Designing a minibinder against a bacterial MarR family protein

This site on a bacterial MarR family protein asks a binder to cover greasy helical surfaces that lie right beside charged side chains. Burying phenylalanine, leucine and methionine is generally favorable, but stripping water from a neighboring carboxylate or arginine is costly unless it finds a new partner. The binder facing this problem is a helical miniprotein of 76 residues. All structures and binding outcomes here come from computation, and none has been measured.

Target sequence: MNHPSVREQLRQFFDIMDSIEDLYETYAKSVGLTYAGLLVLDIIYDTPENCTQKFICEQLHFPKQSVNQLIRGLLDNGYVEMKEMDFDRRNKVIKFTPSGQEYADQVMGRLMEAEEAAMGQLSFEQRQGLLQLLQIMKHGFEKNI

Starting binder sequence: DEEEDILEIRKRLMKRGKEILDENEDDDDLSDEDLSELGMIFFATLLSFLITFRFRRYGSNSSSLVSIVRAIAASV

Co-folded model of the target and the binder:
Amino acid sequence: MNHPSVREQLRQFFDIMDSIEDLYETYAKSVGLTYAGLLVLDIIYDTPENCTQKFICEQLHFPKQSVNQLIRGLLDNGYVEMKEMDFDRRNKVIKFTPSGQEYADQVMGRLMEAEEAAMGQLSFEQRQGLLQLLQIMKHGFEKNI
Amino acid sequence: DEEEDILEIRKRLMKRGKEILDENEDDDDLSDEDLSELGMIFFATLLSFLITFRFRRYGSNSSSLVSIVRAIAASV
């Protein structure tokens, strides 16, 4: 069998990853978001209790100003509201409004279906191989950093 | 005045990887230095995707992975 060179494989890798990012950006745009906004929406969706701006920053490792701007967009659209916590009035929790919950259900539901379908095209061996390669690389970095 | 977010880092890593490949297009073999940098960029790019969208749903410790990605990005 002819095998592509390392150079060809690296080019293919970067082109494929670029295309995947473009797909996420295109999907986000189709639902009125940026990719960064989609990630913020996802965290709020996954965190029905005690989702604070601080938590979002910690999860995404985004600058506070960037997260503030993204949350402001959701507030301005009427998709979220901020509520004081019982024990800490300075640290507000972000919750969906009824319209925001409906929006998030549709946006995240479609995305999750697409991601599950994409993973479903891989055989069990292909998925296991991917996980094993990632673990090998992670372990190597842990030993040497 | 704040750090690059993980999406900005990923775009820069992929751009750098393509630049290295373009700079060596006429060469059949990459130098050991270029291959090492490309390997680091490859790994950091994969980790950035694990950190962002799907990985959080499966309960990973993301802070150590982010540190690795940022260290690699700073080296390129």

In the starting model, the binder's first helix runs along a mixed surface that includes target Arg7, Phe14 and Glu21. Its second helix covers a hydrophobic patch around target Phe13 and Met137, and its third faces target Asp42 and Asp46. Each step edits the parent sequence, meaning the best binder so far.

Step 1. The edits are Leu21Val/Leu30Tyr. Binder Leu21 lies against target Arg7, Leu10, Arg11 and Phe14, with a backbone hydrogen bond to Arg7, which the binder's loop residue Leu30 also touches. The pair is predicted to weaken binding and is dropped. The variant cannot be placed reliably on the target. Valine may be too short for this patch, or tyrosine too bulky for the loop.

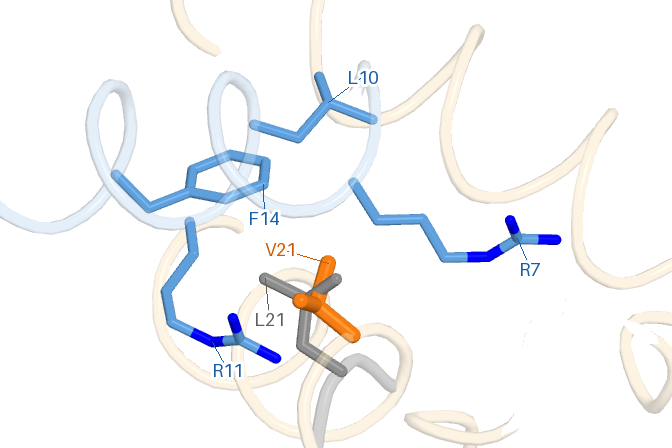
Leu21Val, with the old side chain in gray, the new one in orange, and target Arg7, Leu10, Arg11 and Phe14 in blue. These views use one predicted model apiece and draw its polar contacts as dashes; the text follows the consensus of the predictions, so the two can differ.

Step 2. Leu50Phe/Ile72Val changes residues resting on target Leu134 and Phe141, respectively. Predicted binding is about the same, and the parent sequence stays. The phenylalanine still meets Leu134, while the valine has no lasting contact, and binder Thr45 and Leu65 lose target Met17 and Lys138. Either these contacts matter little or the two edits offset each other.

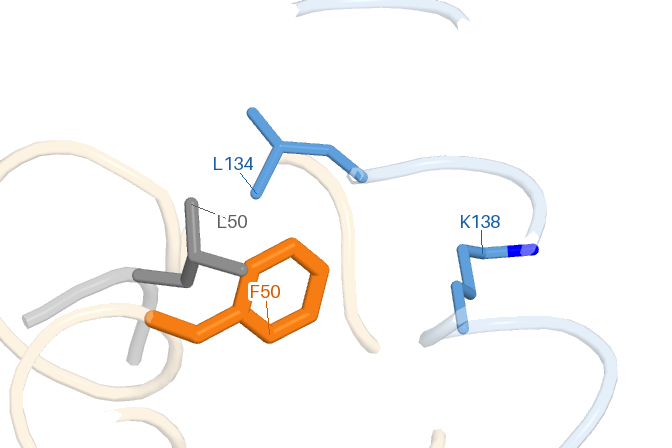
Leu50Phe beside target Leu134 and Lys138.

Step 3. In Glu2Asp/Phe43Met/Leu46Phe, the original glutamate touches target Pro63, the phenylalanine covers target Met137, Lys138 and Phe141, and the leucine spans target Phe13 and Leu134. The modelled interaction gets weaker, so the edits are discarded. No dependable pose emerges. Reshaping two neighbors on the second helix plausibly spoils its fit, although no single edit can be blamed.

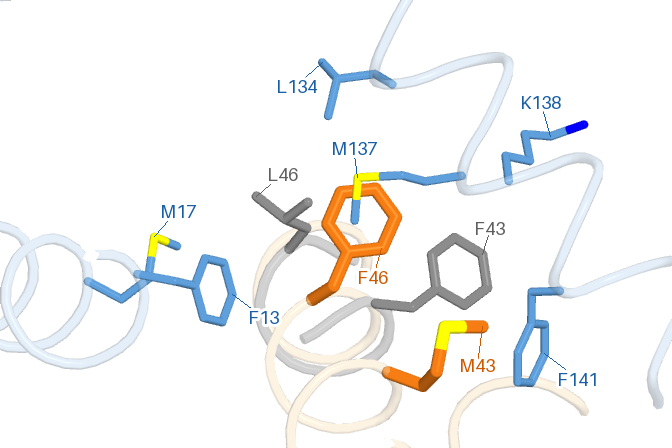
Leu46Phe and Phe43Met among target Phe13, Met17, Leu134, Met137, Lys138 and Phe141.

Step 4. Tyr58Leu/Gly59Ile alters the end of the third helix and the following loop, where neither residue holds a target contact. This variant is predicted to bind more tightly and becomes the parent sequence. The new side chains also stay clear of the target. Binder Phe49 gains target Glu21, and binder Arg57 loses its packing against target Asp46. Those shifts hardly explain the gain, which may come from the binder's own conformation.

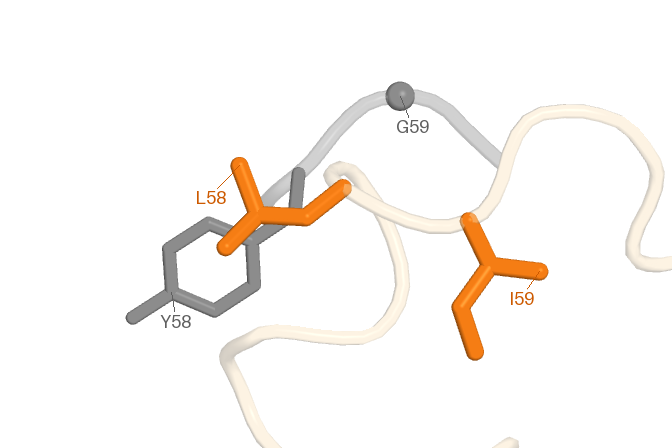
Tyr58Leu/Gly59Ile, with no target residue near enough to draw.

Step 5. Asp5Ser/Ser62Pro replaces an aspartate lying on target Phe62 and a serine that grazes target Gln59 and His61. The modelled interaction is essentially unchanged, and neither edit is kept. The new serine retains Phe62 and the proline only brushes Gln59, suggesting that binder position 5 does not need a charge.

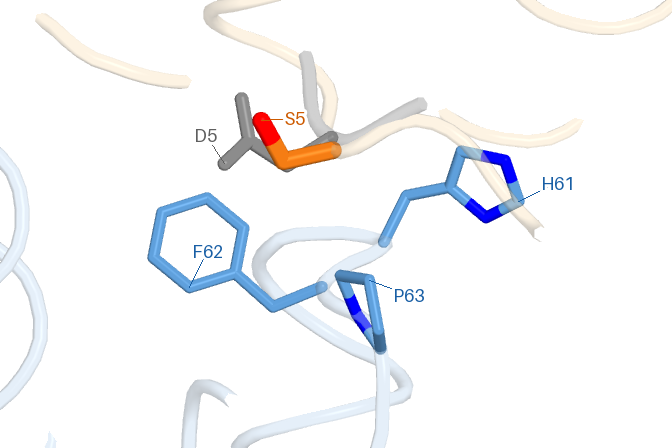
Asp5Ser near target His61, Phe62 and Pro63.

Step 6. Next comes Leu30Arg/Arg54Val. The leucine now only skims target Arg7, whereas the arginine forms salt bridges with target Asp42, Asp46 and Glu115 and leans on target Met108, Leu111 and Met112. Predicted binding hardly moves, and the parent sequence stands. Binder Arg30 sits near the like charge of target Arg7, which loses backbone hydrogen bonds from binder Asn24 and Asp27, while the valine finds target Met119. The contacts do not explain why so much disruption is tolerated.

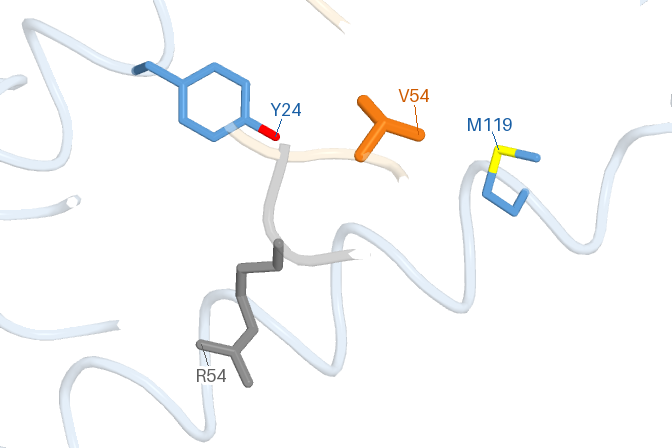
Arg54Val with target Tyr24 and Met119, the old binder superimposed on the new pose.

Step 7. Leu38Gly/Ser62Pro changes a second-helix leucine touching target Leu10, along with the serine near target Gln59 and His61. The combination is predicted to impair binding and is set aside. Glycine scarcely reaches Leu10, and binder Met14 loses target Phe14. Since the proline is tolerated in step 5, the likelier cause is glycine, which removes hydrophobic surface and tends to loosen helices.

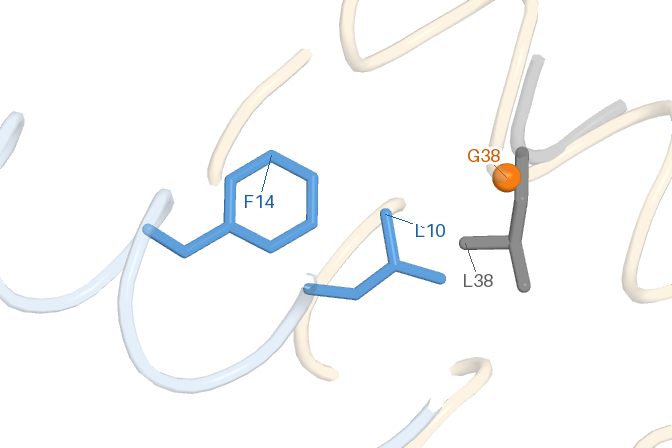
Leu38Gly opposite target Leu10 and Phe14.

Step 8. In Lys18Arg/Leu65Ile, the lysine lies across target Phe14 and pairs with target Asp15 and Asp18, while the leucine touches target Lys138. Binding is predicted to stay level, so the edits are not retained. Both replacements preserve those contacts, and arginine adds a hydrogen bond to the Phe14 backbone, though some packing is lost elsewhere. Either long cation seems to suit this spot.

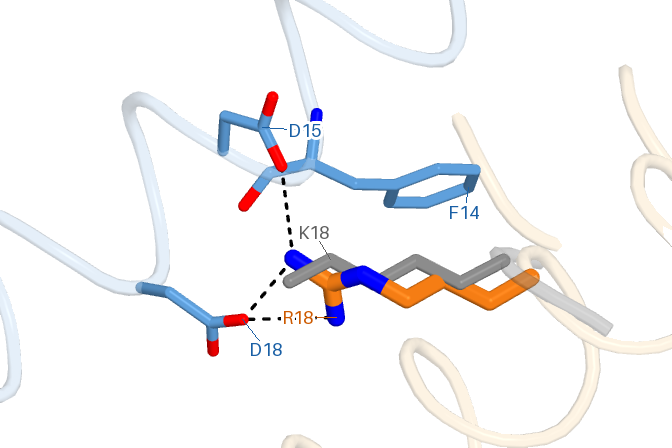
Lys18Arg with target Phe14, Asp15 and Asp18.

Step 9. Ile6Leu/Ile41Gln replaces isoleucines that sit against target Phe62 and Phe14, respectively. The variant is predicted to bind far more weakly and is rejected. Its placement is too uncertain for contacts to be read. A polar amide beside the Phe14 ring is a plausible cost, but the leucine may contribute too.

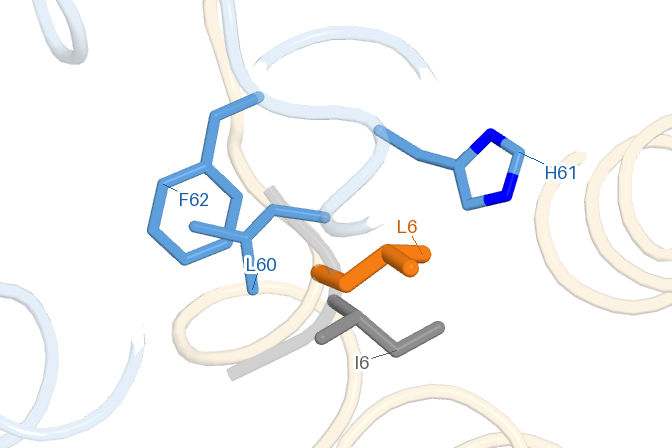
Ile6Leu alongside target Leu60, His61 and Phe62.

Step 10. Asp5Thr/Val66Ala involves a single target loop, with the aspartate on its Phe62 and the valine on its His61. The edits are predicted to strengthen binding and are carried forward. Both contacts survive, binder Ile6 and Ile51 now also meet His61, and binder Arg56 reaches target Ile43, although some other packing lapses. A closer fit around the loop may be responsible, through either edit or both.

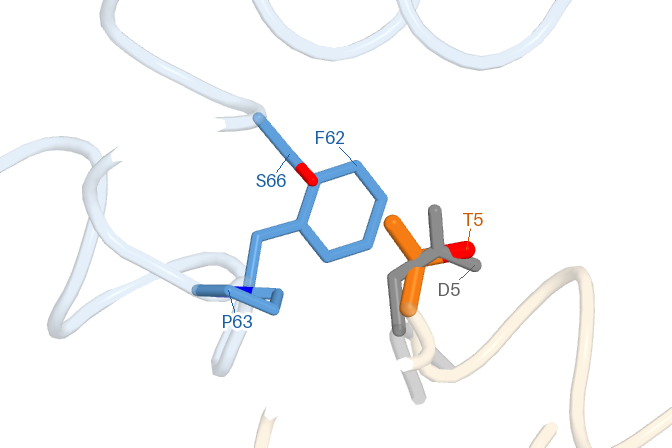
Asp5Thr near target Phe62, Pro63 and Ser66.

Step 11. Arg10Lys/Phe49Tyr changes an arginine salt-bridged to target Glu21 and a phenylalanine resting on target Met17. The modelled interaction gets much weaker, and the parent sequence is kept. Lysine makes only glancing contact with target Glu21 and Tyr35, while tyrosine stays on Met17. Charge alone may not replace arginine's reach and hydrogen-bonding geometry, and the tyrosine hydroxyl could also be costly to bury.

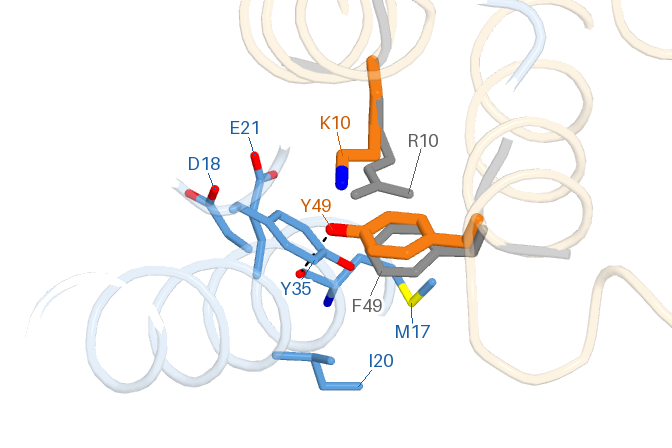
Phe49Tyr and Arg10Lys with target Met17, Asp18, Ile20, Glu21 and Tyr35.

Step 12. Lys18Arg/Arg56Met revisits the lysine on target Phe14, Asp15 and Asp18, and replaces an arginine that pairs with target Asp42 and touches target Ile43. No appreciable change in binding is predicted, and neither edit is adopted. Binder Arg18 behaves as in step 8, while the methionine settles on target Leu130 and Leu134. That hydrophobic contact may compensate for the lost salt bridge.

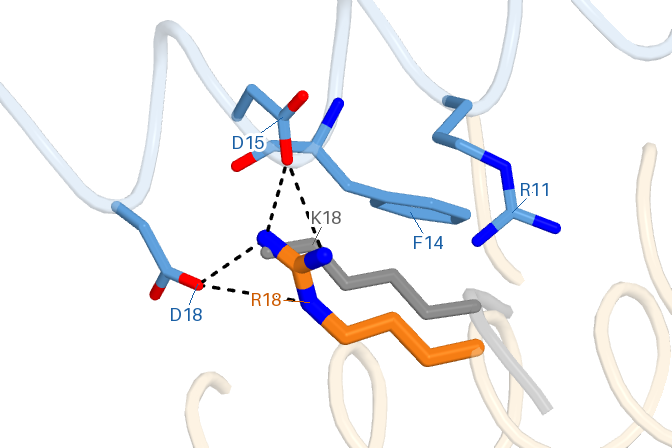
Lys18Arg beside target Arg11, Phe14, Asp15 and Asp18.

Step 13. In Phe42Pro/Ser63Val/Ile68Phe, the old phenylalanine covers target Leu10 and Phe13, the serine grazes target His61, and the isoleucine meets target Phe141 and Ile145. The set is predicted to impair binding severely and is dropped. Proline still touches target Leu10, Phe13 and now Phe14, but binder Phe68 holds no steady contact. Proline lacks the amide hydrogen a helix needs, so distortion of the second helix may add to the lost packing.

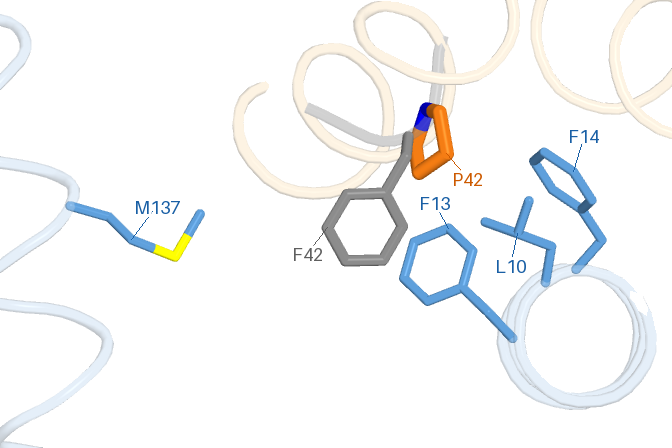
Phe42Pro among target Leu10, Phe13, Phe14 and Met137.

Step 14. Met14Ile/Ile51Leu/Ser63Asp changes a methionine spanning target Phe14, Met17 and Asp18, an isoleucine on target His61, and a serine at that histidine's edge. Together they are predicted to improve binding and enter the parent sequence. Binder Ile14 keeps the two nonpolar partners, while the leucine and aspartate only brush His61. Binder Arg10 gains a hydrogen bond to target Tyr35, and binder Phe43 and Thr45 regain target Lys138 and Met17, so the helices may simply seat better.

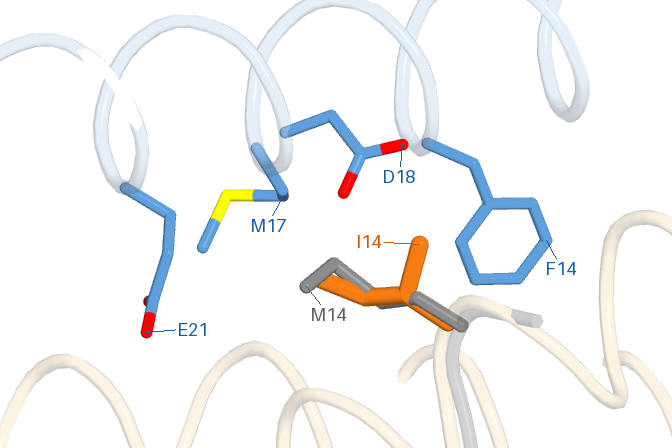
Met14Ile facing target Phe14, Met17, Asp18 and Glu21.

Step 15. The edits are Leu7Val/Arg10Val/Arg57His. Binder Leu7 nestles among target Tyr35, Ala36, Leu39 and Phe62, binder Arg10 engages target Glu21 and Tyr35, and binder Arg57 pairs with target Asp46. The variant is predicted to bind more weakly and is not kept. Binder Val7 retains only the aromatic partners, and the other two positions disengage. Thinner packing and lost salt bridges could each account for this.

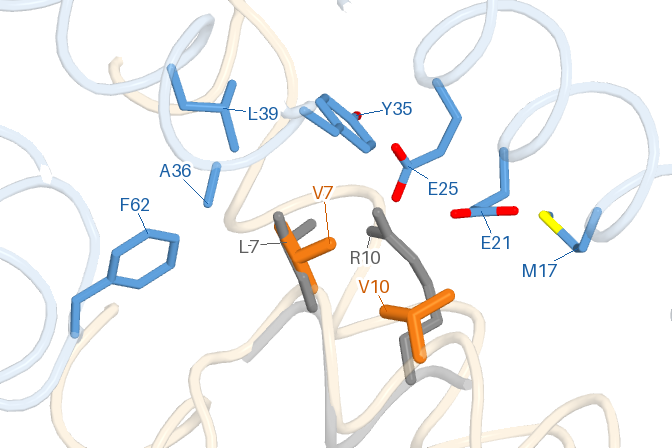
Leu7Val and Arg10Val with target Met17, Glu21, Glu25, Tyr35, Ala36, Leu39 and Phe62.

Step 16. Leu7Trp/Leu38Phe/Arg57His replaces the same leucine by target Tyr35, the leucine on target Leu10, and the arginine paired with target Asp46. The edits are predicted to weaken binding greatly, and the parent sequence remains. There is no trustworthy pose to inspect, but the larger rings may overfill spaces that fit leucine, compounding the removal of arginine.

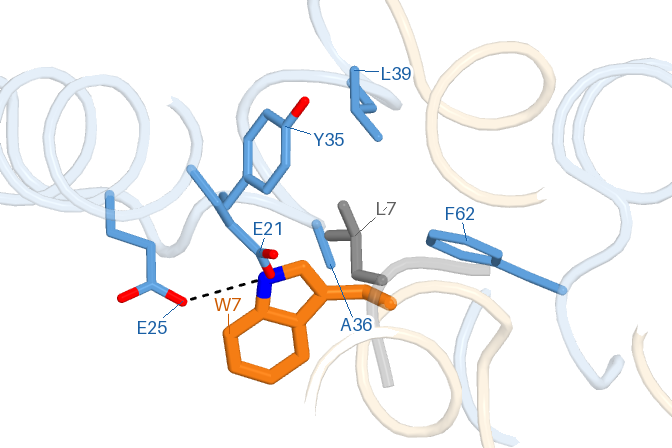
Leu7Trp with target Glu21, Glu25, Tyr35, Ala36, Leu39 and Phe62.

Step 17. In Glu3Asn/Leu46Ile/Leu65Ala, the glutamate skims target Pro63, binder Leu46 touches target Phe13 and Leu134, and binder Leu65 currently has no stable partner. The modelled interaction gets stronger, and all three edits are retained. Isoleucine keeps only Phe13, and the other two make no new contacts. Elsewhere, binder Lys11 forms a salt bridge with target Glu21, binder Phe53 reaches target Tyr35, and binder Ser62 makes a backbone hydrogen bond to target His61. The benefit therefore looks indirect.

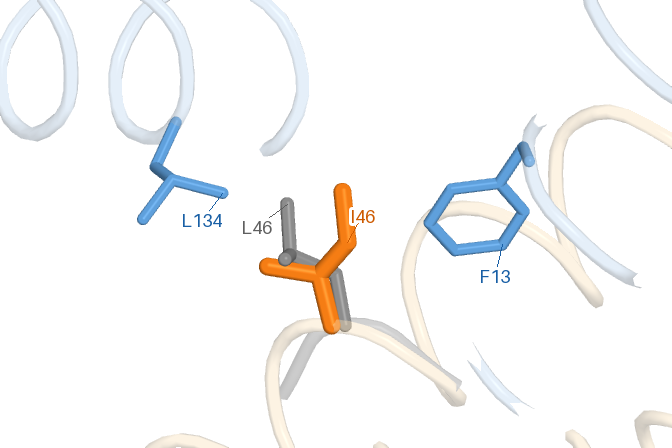
Leu46Ile beside target Phe13 and Leu134.

Step 18. Arg10Ile/Leu30Phe/Leu51Lys changes the arginine held by target Glu21 and Tyr35, plus leucines on target Arg7 and His61. This design is predicted to bind much more weakly and is discarded. Isoleucine finds no partner, phenylalanine stays on Arg7, and lysine hydrogen-bonds to the backbone of target Gln59. Binder Lys11 also loses its bridge to Glu21. Leaving that carboxylate unpaired is a likely cost, as is the loosened hold on His61.

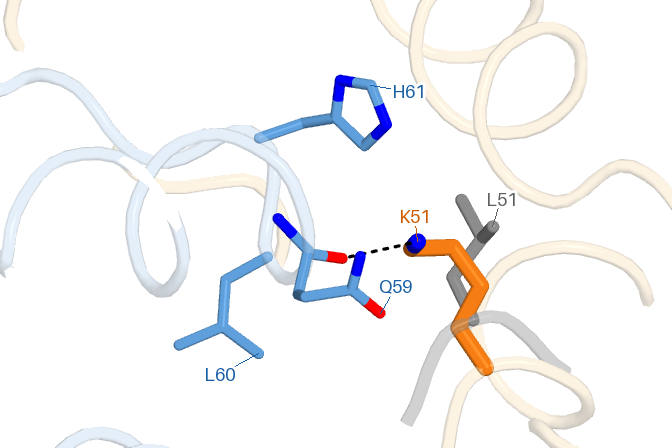
Leu51Lys near target Gln59, Leu60 and His61.

Step 19. Leu21Gly/Asn24Ala alters two residues with backbone hydrogen bonds to target Arg7, the leucine also lying against target Leu10, Arg11 and Phe14. The pair is predicted to impair binding sharply and is rejected. Both replacements make only marginal contact, and new hydrogen bonds from binder Glu25 and Asp27 apparently do not compensate. As in step 1, shortening the leucine probably leaves the patch poorly covered.

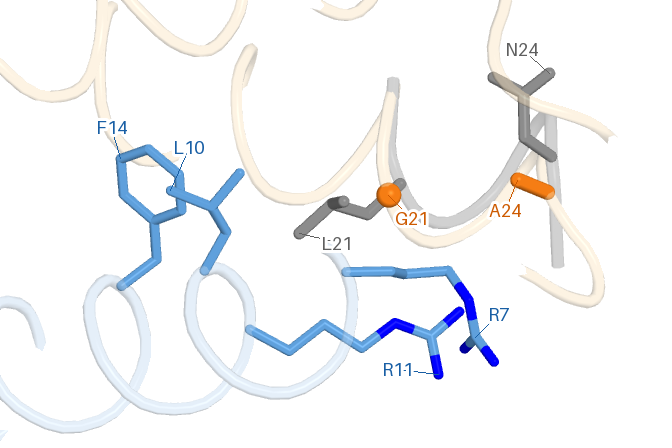
Leu21Gly/Asn24Ala with target Arg7, Leu10, Arg11 and Phe14.

The best design is the one from step 17, which also carries the edits of steps 4, 10 and 14. It is predicted to bind far more tightly than the starting binder, and its interface is modelled with confidence.

Final binder sequence: DENETILEIRKRLIKRGKEILDENEDDDDLSDEDLSELGMIFFATILSFLLTFRFRRLISNSDSAASIVRAIAASV

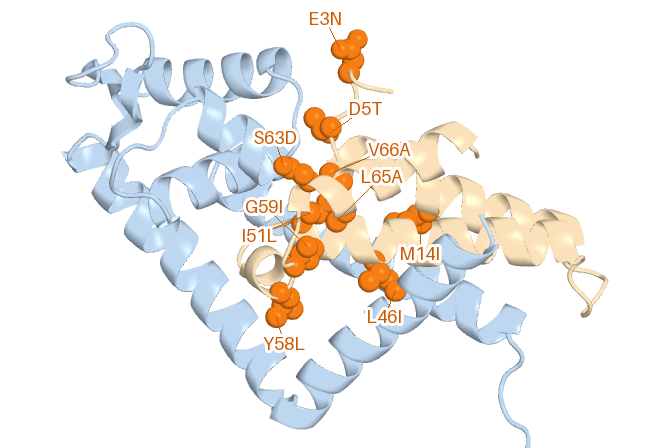
The final complex, with the target in pale blue, the binder in pale orange, and side chains that differ from the start as orange spheres.

The predictions favor a continuous nonpolar face over target Leu10, Phe13, Phe14 and Met17, supplied by binder Ile14, Leu21, Leu38, Ile41, Phe42, Ile46 and Phe49. Binder Phe43 extends it to target Met137 and Phe141. Near target Tyr35 and Leu39, they favor a medium aliphatic residue at binder position 7, accompanied by binder Phe53. Around target His61 and Phe62, the preferred design uses modest, uncharged side chains at binder positions 5, 6, 51 and 66.

Along the charged rim, the predictions favor arginine at binder position 10 for target Glu21 and Tyr35, supported by binder Lys11. Every variant replacing that arginine fares worse, though always with other edits present. Lysine or arginine serves at binder position 18, opposite target Asp15 and Asp18, whereas the salt bridges of binder Arg54 and Arg56 appear replaceable.

The changes to avoid, judging from the combinations predicted to weaken binding, are glycine or proline at helical contact positions, a polar side chain in place of binder Ile41, and marked changes in size at binder positions 7, 21 and 38. The predicted gains come with small adjustments at the interface and edits at its margins that leave the hydrophobic face intact.